User: My target is the biotin carboxyl carrier protein of acetyl-CoA carboxylase from Myxococcia, possibly just one domain of it: MVVRAPTSGRLYRKPGPDRPPFVEVGSVVEPGATLCLLEVMKTFHRVAYGGDGLPARARVVAFLVDDEADVDAGDPIVQVEPA

The starting design is a 94-residue minibinder: QLDIDKIKNDEDVKEFYKEFSEFFPEESEILNKAVKKVLKLSDEKNIDKLVDLTAKKIKEIAPDYYETYENFDNSYLEYLKALIKVFILYFKSQ

Backbone model:
Amino acid sequence: MVVRAPTSGRLYRKPGPDRPPFVEVGSVVEPGATLCLLEVMKTFHRVAYGGDGLPARARVVAFLVDDEADVDAGDPIVQVEPA
Amino acid sequence: QLDIDKIKNDEDVKEFYKEFSEFFPEESEILNKAVKKVLKLSDEKNIDKLVDLTAKKIKEIAPDYYETYENFDNSYLEYLKALIKVFILYFKSQ
């Protein structure tokens, strides 16, 4: 099961360069939890866990994109499993 | 095209506002709420002071959104202030 990028942009796992990530491998998430940010033209868009086809409660298994990497809309970005 | 540095006149402001709002609906709603509140409640005429008041309002109503811009380099907070200015100019032109 994967969470996909809602838009193109640069992915940030952290709310700032010297801050801890929003979530880590092993984190349990529910709808509304922030997974990462996407920067599009200096605007930060918050990527929240949720949506059709995803479990109501999930564990983060892996990050599929490196921190600060560019992504396209629809790219898999986080792998999850039912928790 | 969402290039804030290309805005030269009121028509550019309207086009930017429309495109930004379509691309970033959640973010534009935060900006709309903050700008409308400041313009309704303040007698301030200086655009830069209105931007500062609006930035304070954004920090109040959407602290996580505002703090993200603060946590990165200063160019991001300056961009947010420029974005606020565009929204102020938009609502004053209505």
């Amino acid at each position: 099961m994967v969470v996909r990028a809602p838009t193109s942009g640069r992915l940030y796992r952290k709310p700032g360069p010297d801050r801890p990530p929003f979530v880590e491998v092993g984190s349990v998430v529910e709808p509304g939890a922030t997974l990462c940010l996407l920067e599009v033209m200096k605007t930060f868009h918050r990527v929240a866990y949720g949506g059709d086809g995803l479990p109501a409660r999930a564990r983060v298994v892996a990050f599929l994109v490196d921190d600060e990497a560019d992504v396209d809309a629809g790219d898999p970005i986080v792998q999850v499993e039912p928790a | 095209q969402l290039d804030i540095d290309k805005i030269k006149n009121d028509e550019d402001v309207k086009e930017f506002y429309k495109e930004f709002s379509e691309f970033f609906p959640e973010e534009s709603e935060i900006l709309n709420k903050a700008v409308k509140k400041v313009l309704k409640l303040s007698d301030e005429k200086n655009i830069d002071k209105l931007v500062d008041l609006t930035a304070k309002k954004i920090k109040e109503i959407a602290p996580d959104y505002y703090e993200t811009y603060e946590n990165f380099d200063n160019s991001y907070l300056e961009y947010l202030k420029a974005l606020i200015k565009v929204f102020i100019l938009y609502f004053k032109s209505q």

What does the site look like?

Model: It centers on the target's stretch from Glu39 to His45, where two strands are joined by a loop, and on a neighboring loop containing Pro15, Gly16 and Pro17. The binder's Thr68, Tyr69, Phe72 and Tyr76 gather around target Phe44, while its Phe20, Phe23 and Phe24 cover target Val40 and Thr43. All structures and binding effects discussed here are computed, not measured.

User: Taking the best design so far as the parent each time, what does Phe72Ile/Tyr76Trp do?

Model: Predicted affinity falls, so the starting design remains the parent. Its Phe72 rests against target Tyr12, Phe44 and the proline loop, and its Tyr76 hydrogen-bonds to target Glu39. The mutant cannot be placed reliably, leaving its contacts unknown. Either losing a flat ring at 72 or adding bulk at 76 could be responsible.

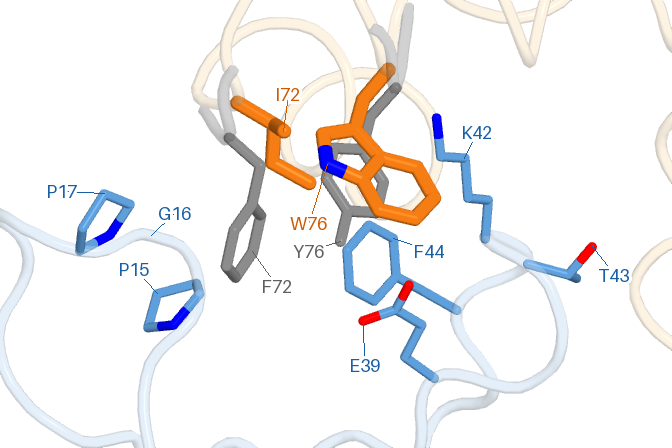
Phe72Ile/Tyr76Trp laid onto the parent's pose, with old side chains gray, new ones orange, and target residues including Pro15, Glu39 and Phe44 blue. Throughout, dashed lines are the polar contacts of just the one model drawn; the discussion ignores those that don't recur across predictions.

User: What about Glu27Asp/Phe72Ile?

Model: This pair is also disfavored by the calculation and is dropped. The parent's Glu27 hydrogen-bonds to target His45, and aspartate, one carbon shorter, may not reach. Phe72Ile is a suspect because both weaker designs share it, but there is no dependable structure, and neither design isolates it.

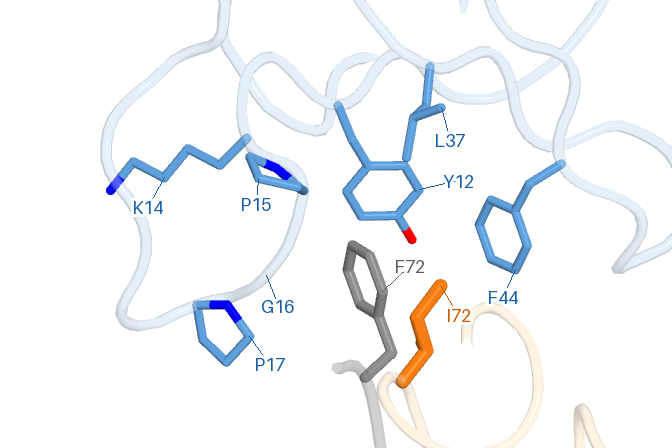
Phe72Ile beside target Tyr12, Pro15, Pro17 and Phe44.

User: How does Phe72Tyr fare?

Model: Predicted binding is stronger, and this design becomes the parent. Tyrosine keeps the ring's contacts with target Tyr12, Pro15, Gly16, Pro17 and Phe44, and adds a hydrogen bond to the backbone of target Lys14. The hydroxyl probably anchors a ring that already fits. Other gains may contribute: binder Glu26 forms a salt bridge with target Arg46, and binder Phe24 and Asn71 reach target His45 and Gly16, respectively.

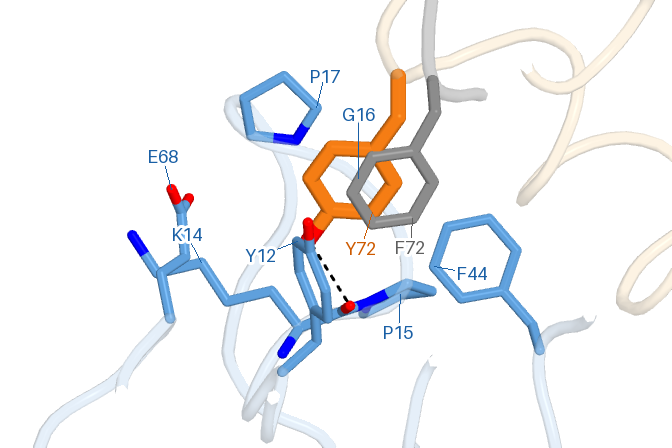
Phe72Tyr with target Tyr12, Lys14, Pro15 and Phe44.

User: What happens with Glu26Tyr?

Model: Predicted affinity falls sharply, so Glu26 stays. A neutral tyrosine cannot reproduce the salt bridge to target Arg46. That is a plausible cause, although the mutant's position on the target is too uncertain to confirm it.

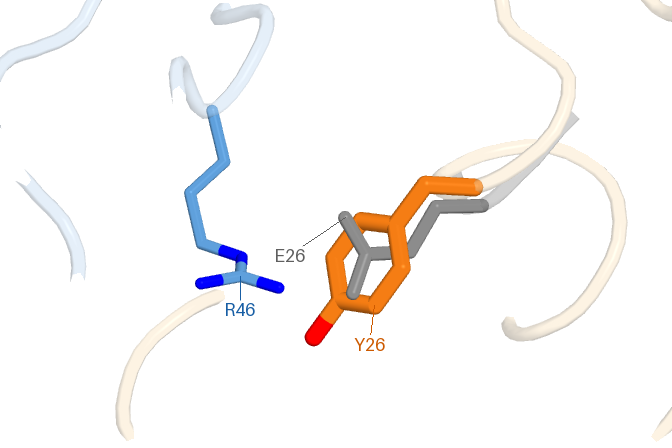
Glu26Tyr and target Arg46.

User: And Thr68Ile?

Model: The calculation favors it, and Ile68 is carried forward. Threonine touches target Leu37 and Phe44; isoleucine keeps both and also reaches target Pro15. Both side chains are beta-branched, but isoleucine is longer and has no hydroxyl, which likely suits this nonpolar patch.

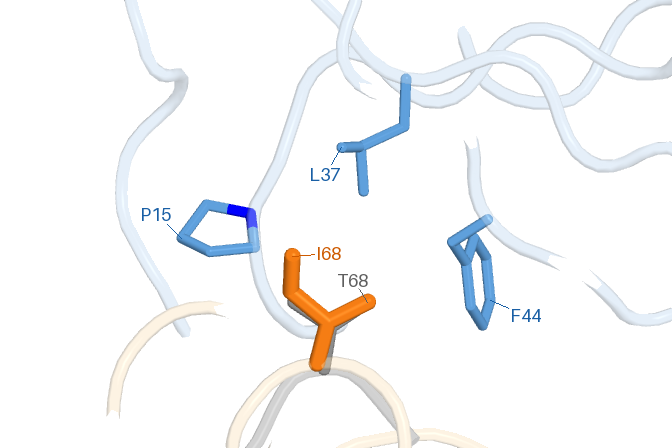
Thr68Ile among target Pro15, Leu37 and Phe44.

User: What does Tyr69Phe/Ser75Val give?

Model: Much weaker predicted binding, and neither mutation is kept. Binder Phe69 still lies against target Thr43 and Phe44 but lacks tyrosine's hydrogen bond to the Phe44 backbone. Binder Val75 touches target Lys42, where serine makes a hydrogen bond. Each mutation removes a hydroxyl, and their shares of the loss cannot be separated here.

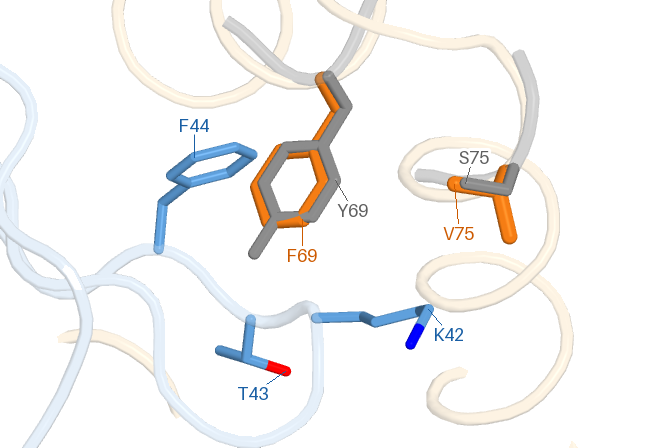
Tyr69Phe/Ser75Val facing target Lys42, Thr43 and Phe44.

User: How about Tyr79Asp?

Model: It is strongly disfavored by the calculation, so the parent stands. Binder Tyr79 spans target Lys42 and Thr43, whereas aspartate reaches only Lys42. Binder Phe24 also loses Thr43, and binder Ser75 loses its bond to Lys42. An acid near a lysine might look attractive, but it apparently cannot replace the ring's coverage.

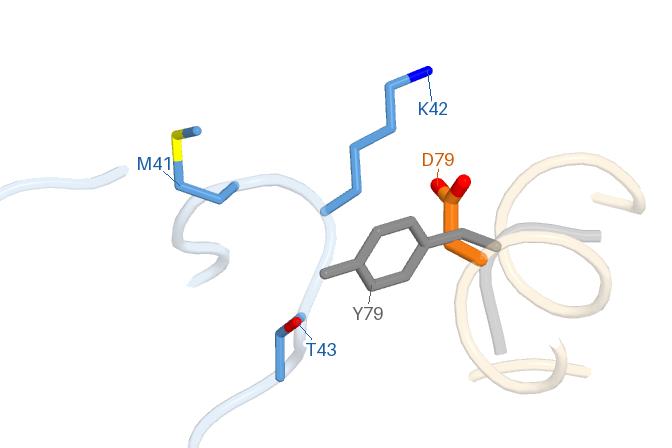
Tyr79Asp near target Met41, Lys42 and Thr43.

User: What comes of Phe23Met/Asp73Gly?

Model: Predicted affinity rises, and both mutations enter the parent. The contacts do not explain why. Binder Phe23, which by now rests on target Thr7, gives way to a methionine with no consistent partner, and loop position 73 has none before or after. The bond from binder Ser75 to target Lys42 disappears too, suggesting that it is dispensable.

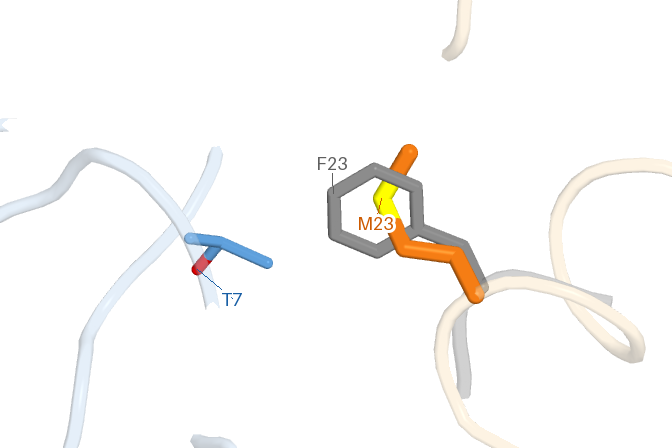
Phe23Met and target Thr7.

User: And Glu27Lys/Tyr72Phe?

Model: Predicted binding is far weaker, and the pair is discarded. Binder Glu27 hydrogen-bonds to target His45 and the Arg46 backbone; lysine bonds to the target's Phe44 backbone instead. Binder Phe72 keeps the ring contacts but loses the bond to target Lys14, and the binder's Glu26 salt bridge also goes. A positive charge near Arg46 and the missing hydroxyl may both hurt.

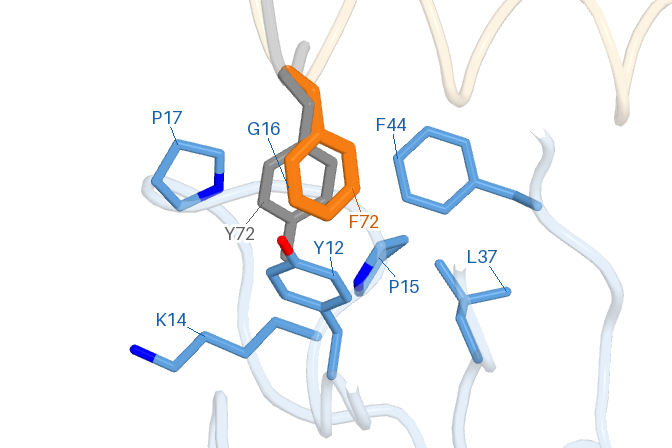
Tyr72Phe against target Tyr12, Lys14, Pro15, Leu37 and Phe44.

User: What does Tyr79Asp do in the current parent?

Model: Predicted affinity again falls steeply, and Tyr79 is retained. Here the tyrosine covers target Lys42 and Thr43 while hydrogen-bonding to Thr43 and the target's Met41 backbone. Aspartate keeps only the Lys42 contact. Binder Phe20 and Phe24 both lose Thr43 as well, so the disturbance seems to spread to neighboring rings.

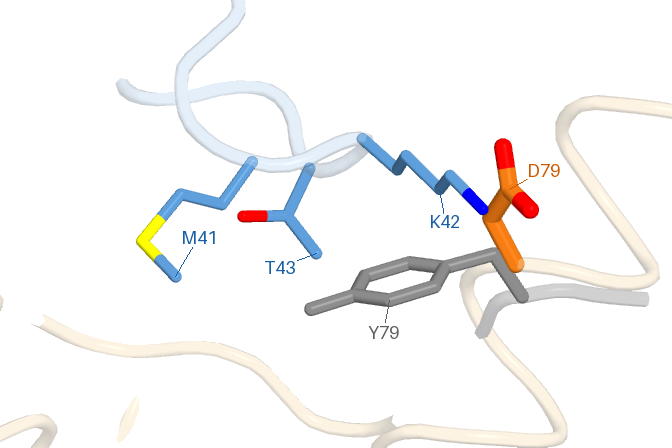
Tyr79Asp alongside target Met41, Lys42 and Thr43.

User: How does Glu27Gln compare?

Model: The calculation strongly disfavors it, leaving the parent unchanged. Glutamine trades the bonds to target His45 and Arg46 for contact with target Thr43 and a bond to the Phe44 backbone. Binder Phe24, Ile68 and Tyr69 also lose some packing. Since glutamine is nearly glutamate's size, the charge or hydrogen-bond-accepting ability of the carboxylate probably matters.

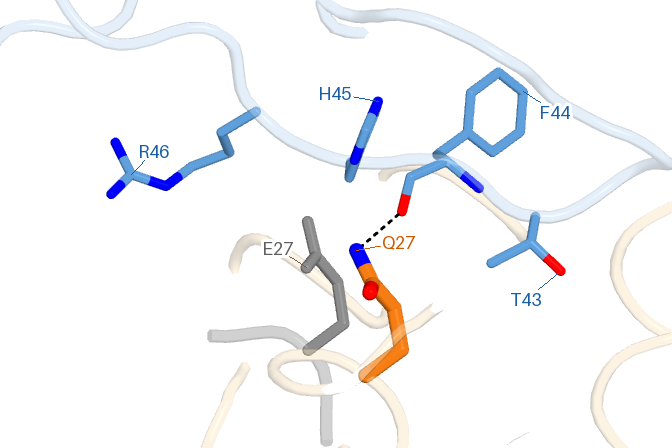
Glu27Gln with target Thr43, Phe44, His45 and Arg46.

User: What about Leu2Met?

Model: Predicted affinity is essentially unchanged, and Leu2 stays. Either side chain only grazes target Met41, so this loop position likely contributes little. A new contact between binder Tyr72 and target Lys14 brings no evident benefit.

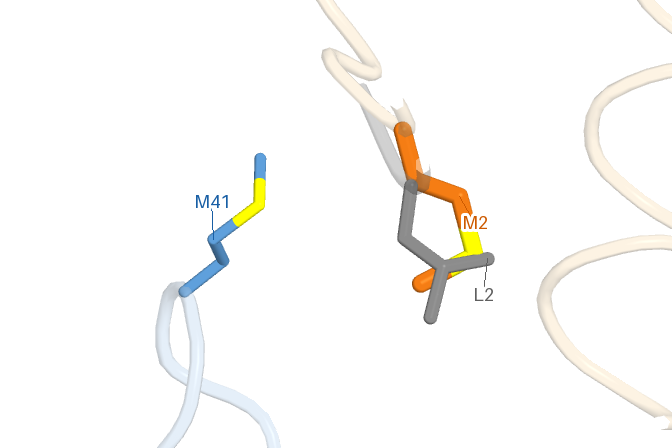
Leu2Met beside target Met41.

User: And Tyr69Ile?

Model: Predicted binding is much weaker, so Tyr69 remains. Isoleucine just brushes target Phe44, losing the bond to its backbone and the contact with target Thr43. Binder Glu27 and Tyr79 lose their bonds to the target's backbone too. A short, branched side chain seems unable to supply either tyrosine's reach or its polar tip.

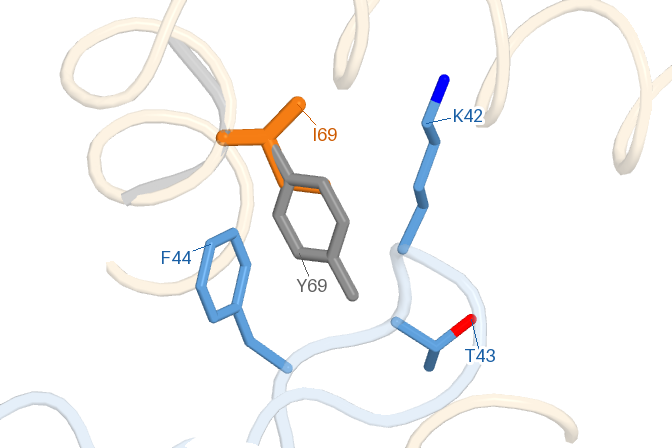
Tyr69Ile opposite target Lys42, Thr43 and Phe44.

User: What is the result of Leu2Met/Tyr69Arg?

Model: A large fall in predicted affinity, and neither mutation is adopted. Binder Arg69 touches target Phe44 but bonds to the backbone of target Lys42 instead, while binder Glu27 loses its hold on target His45 and Arg46. Binder Met2 has no lasting contact. Because Leu2Met alone is about neutral, arginine is the likelier cause.

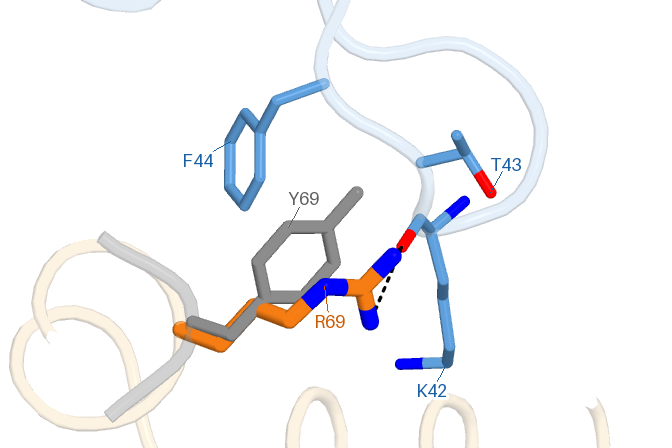
Tyr69Arg near target Lys42, Thr43 and Phe44.

User: How does Tyr72Asn/Tyr79Glu do?

Model: It is heavily disfavored by the calculation and is set aside. No trustworthy placement emerges for the mutant. The parent's Tyr72 covers the target's proline loop and its Tyr79 covers target Lys42 and Thr43, so replacing both rings with smaller polar groups presumably strips packing from both areas.

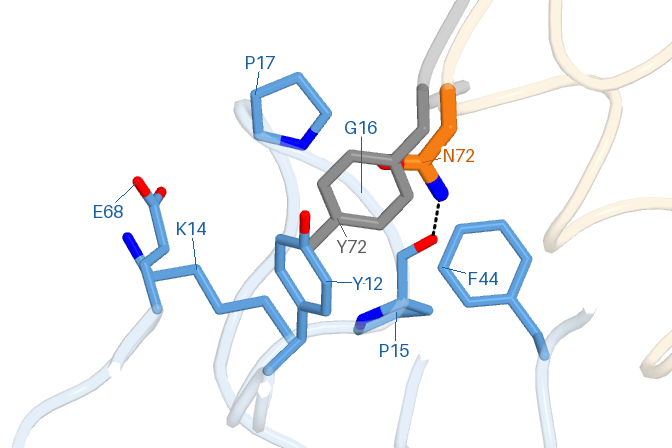
Tyr72Asn with target Tyr12, Lys14, Pro15, Pro17 and Phe44.

User: And Tyr72His/Tyr79Phe?

Model: Predicted binding is far weaker here too, and both tyrosines stay. Binder His72 touches target Tyr12 and Phe44 but loses the proline loop and the Lys14 bond. Binder Phe79 still covers target Lys42 and Thr43, without tyrosine's hydrogen bonds. Simply keeping both positions aromatic appears insufficient, though either mutation could dominate the loss.

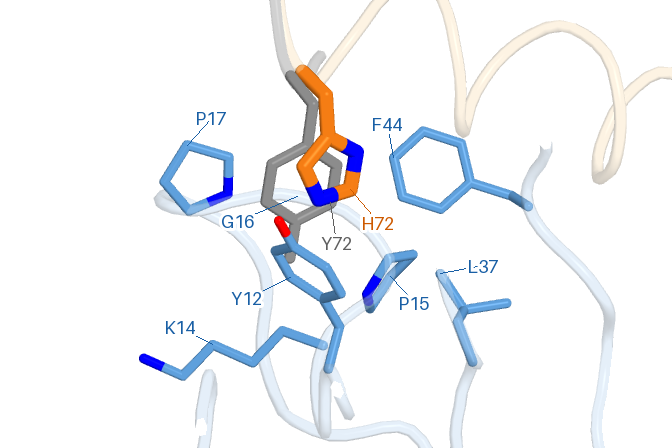
Tyr72His among target Tyr12, Pro15, Pro17 and Phe44.

User: What happens with Tyr76Lys/Glu78Asp?

Model: Predicted affinity rises, making this the parent. Binder Lys76 replaces tyrosine's hydrogen bond to target Glu39 with a salt bridge and still lies against target Phe44. Binder Met23 gains contact with target Met41, while some contacts lapse, including binder Tyr79's bond to the Met41 backbone. Position 78 has no consistent target partner either way, so the charge pair is the likelier explanation, but no design separates the two mutations.

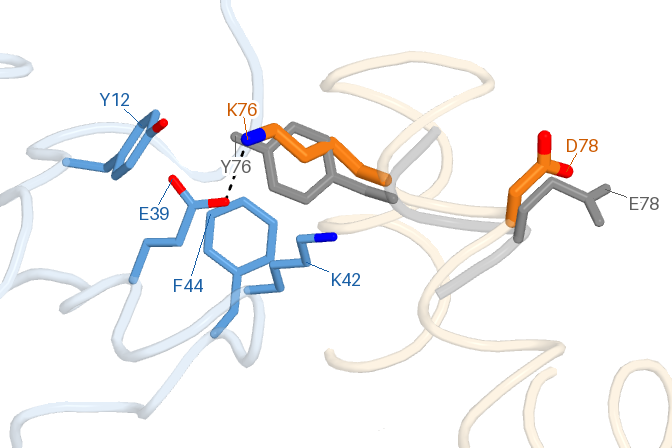
Tyr76Lys/Glu78Asp with target Tyr12, Glu39, Lys42 and Phe44.

User: How about Glu27Arg?

Model: The calculation disfavors it by a wide margin, so Glu27 is kept, with its bonds to target His45 and the Arg46 backbone. The mutant's binding geometry is unresolved. A long, positive side chain would plausibly forfeit those bonds and be repelled by Arg46.

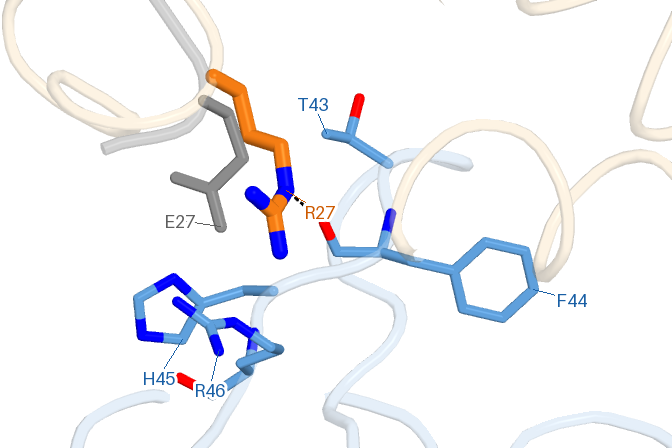
Glu27Arg beside target Thr43, Phe44, His45 and Arg46.

User: What does Phe24Val do?

Model: Predicted affinity falls sharply, and the parent keeps Phe24. That ring spans target Val40, Thr43 and His45, whereas valine only skims Val40 and His45. Binder Glu26 loses its salt bridge and binder Tyr79 loses Thr43; a new salt bridge from binder Glu67 to target Arg19 does not compensate. Valine is probably too small to fill this space and support its neighbors.

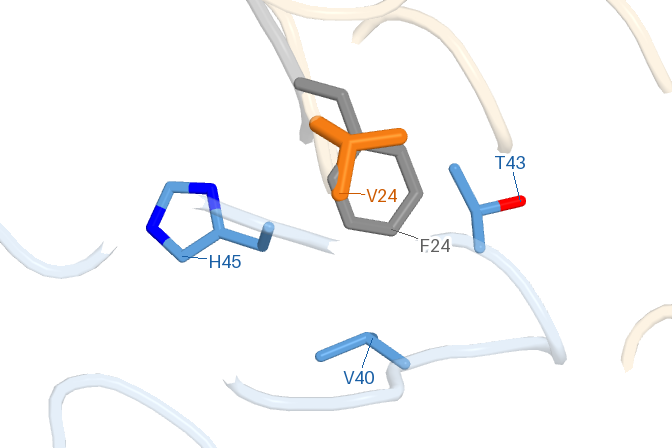
Phe24Val facing target Val40, Thr43 and His45.

User: Which design is best overall?

Model: The one carrying Phe23Met/Thr68Ile/Phe72Tyr/Asp73Gly/Tyr76Lys/Glu78Asp. Its interface is modelled confidently, and its predicted binding is far stronger than the starting design's. Its sequence is: QLDIDKIKNDEDVKEFYKEFSEMFPEESEILNKAVKKVLKLSDEKNIDKLVDLTAKKIKEIAPDYYEIYENYGNSKLDYLKALIKVFILYFKSQ

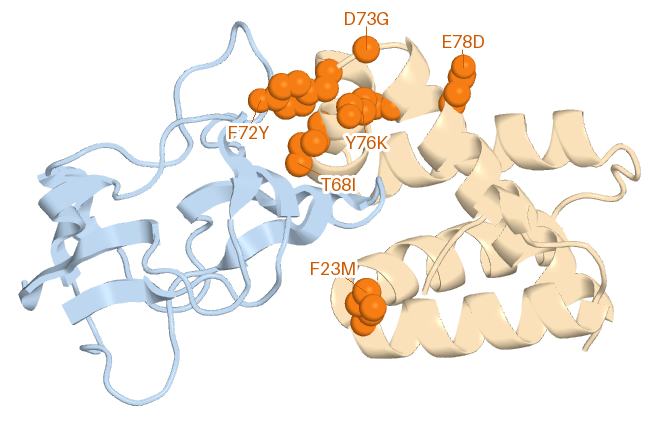
The whole final complex, with the target pale blue, the binder pale orange, and side chains that differ from the start as orange spheres.

User: So what does this target want from a binder?

Model: The predictions favor close packing around target Phe44, Thr43 and the proline loop, secured by tyrosine hydrogen bonds. On the binder, that means Tyr72 bonding to the target's Lys14 backbone, Tyr69 to its Phe44 backbone and Tyr79 to its Thr43. They also favor nonpolar Ile68 against target Pro15 and Leu37, and a large ring at binder position 24 across target Val40, Thr43 and His45.

Around that core, they favor binder Glu26 opposite target Arg46, binder Glu27 at target His45 and the Arg46 backbone, and probably binder Lys76 opposite target Glu39. Binder position 2 accepts leucine or methionine, and the benefit of Met23 with Gly73 remains unexplained.

The predictions argue against shrinking the rings at 24, 69, 72 and 79, removing the hydroxyls of those three tyrosines, replacing the acid at 26 with tyrosine, and neutralizing or reversing the charge at 27, although some of that evidence comes from paired mutations.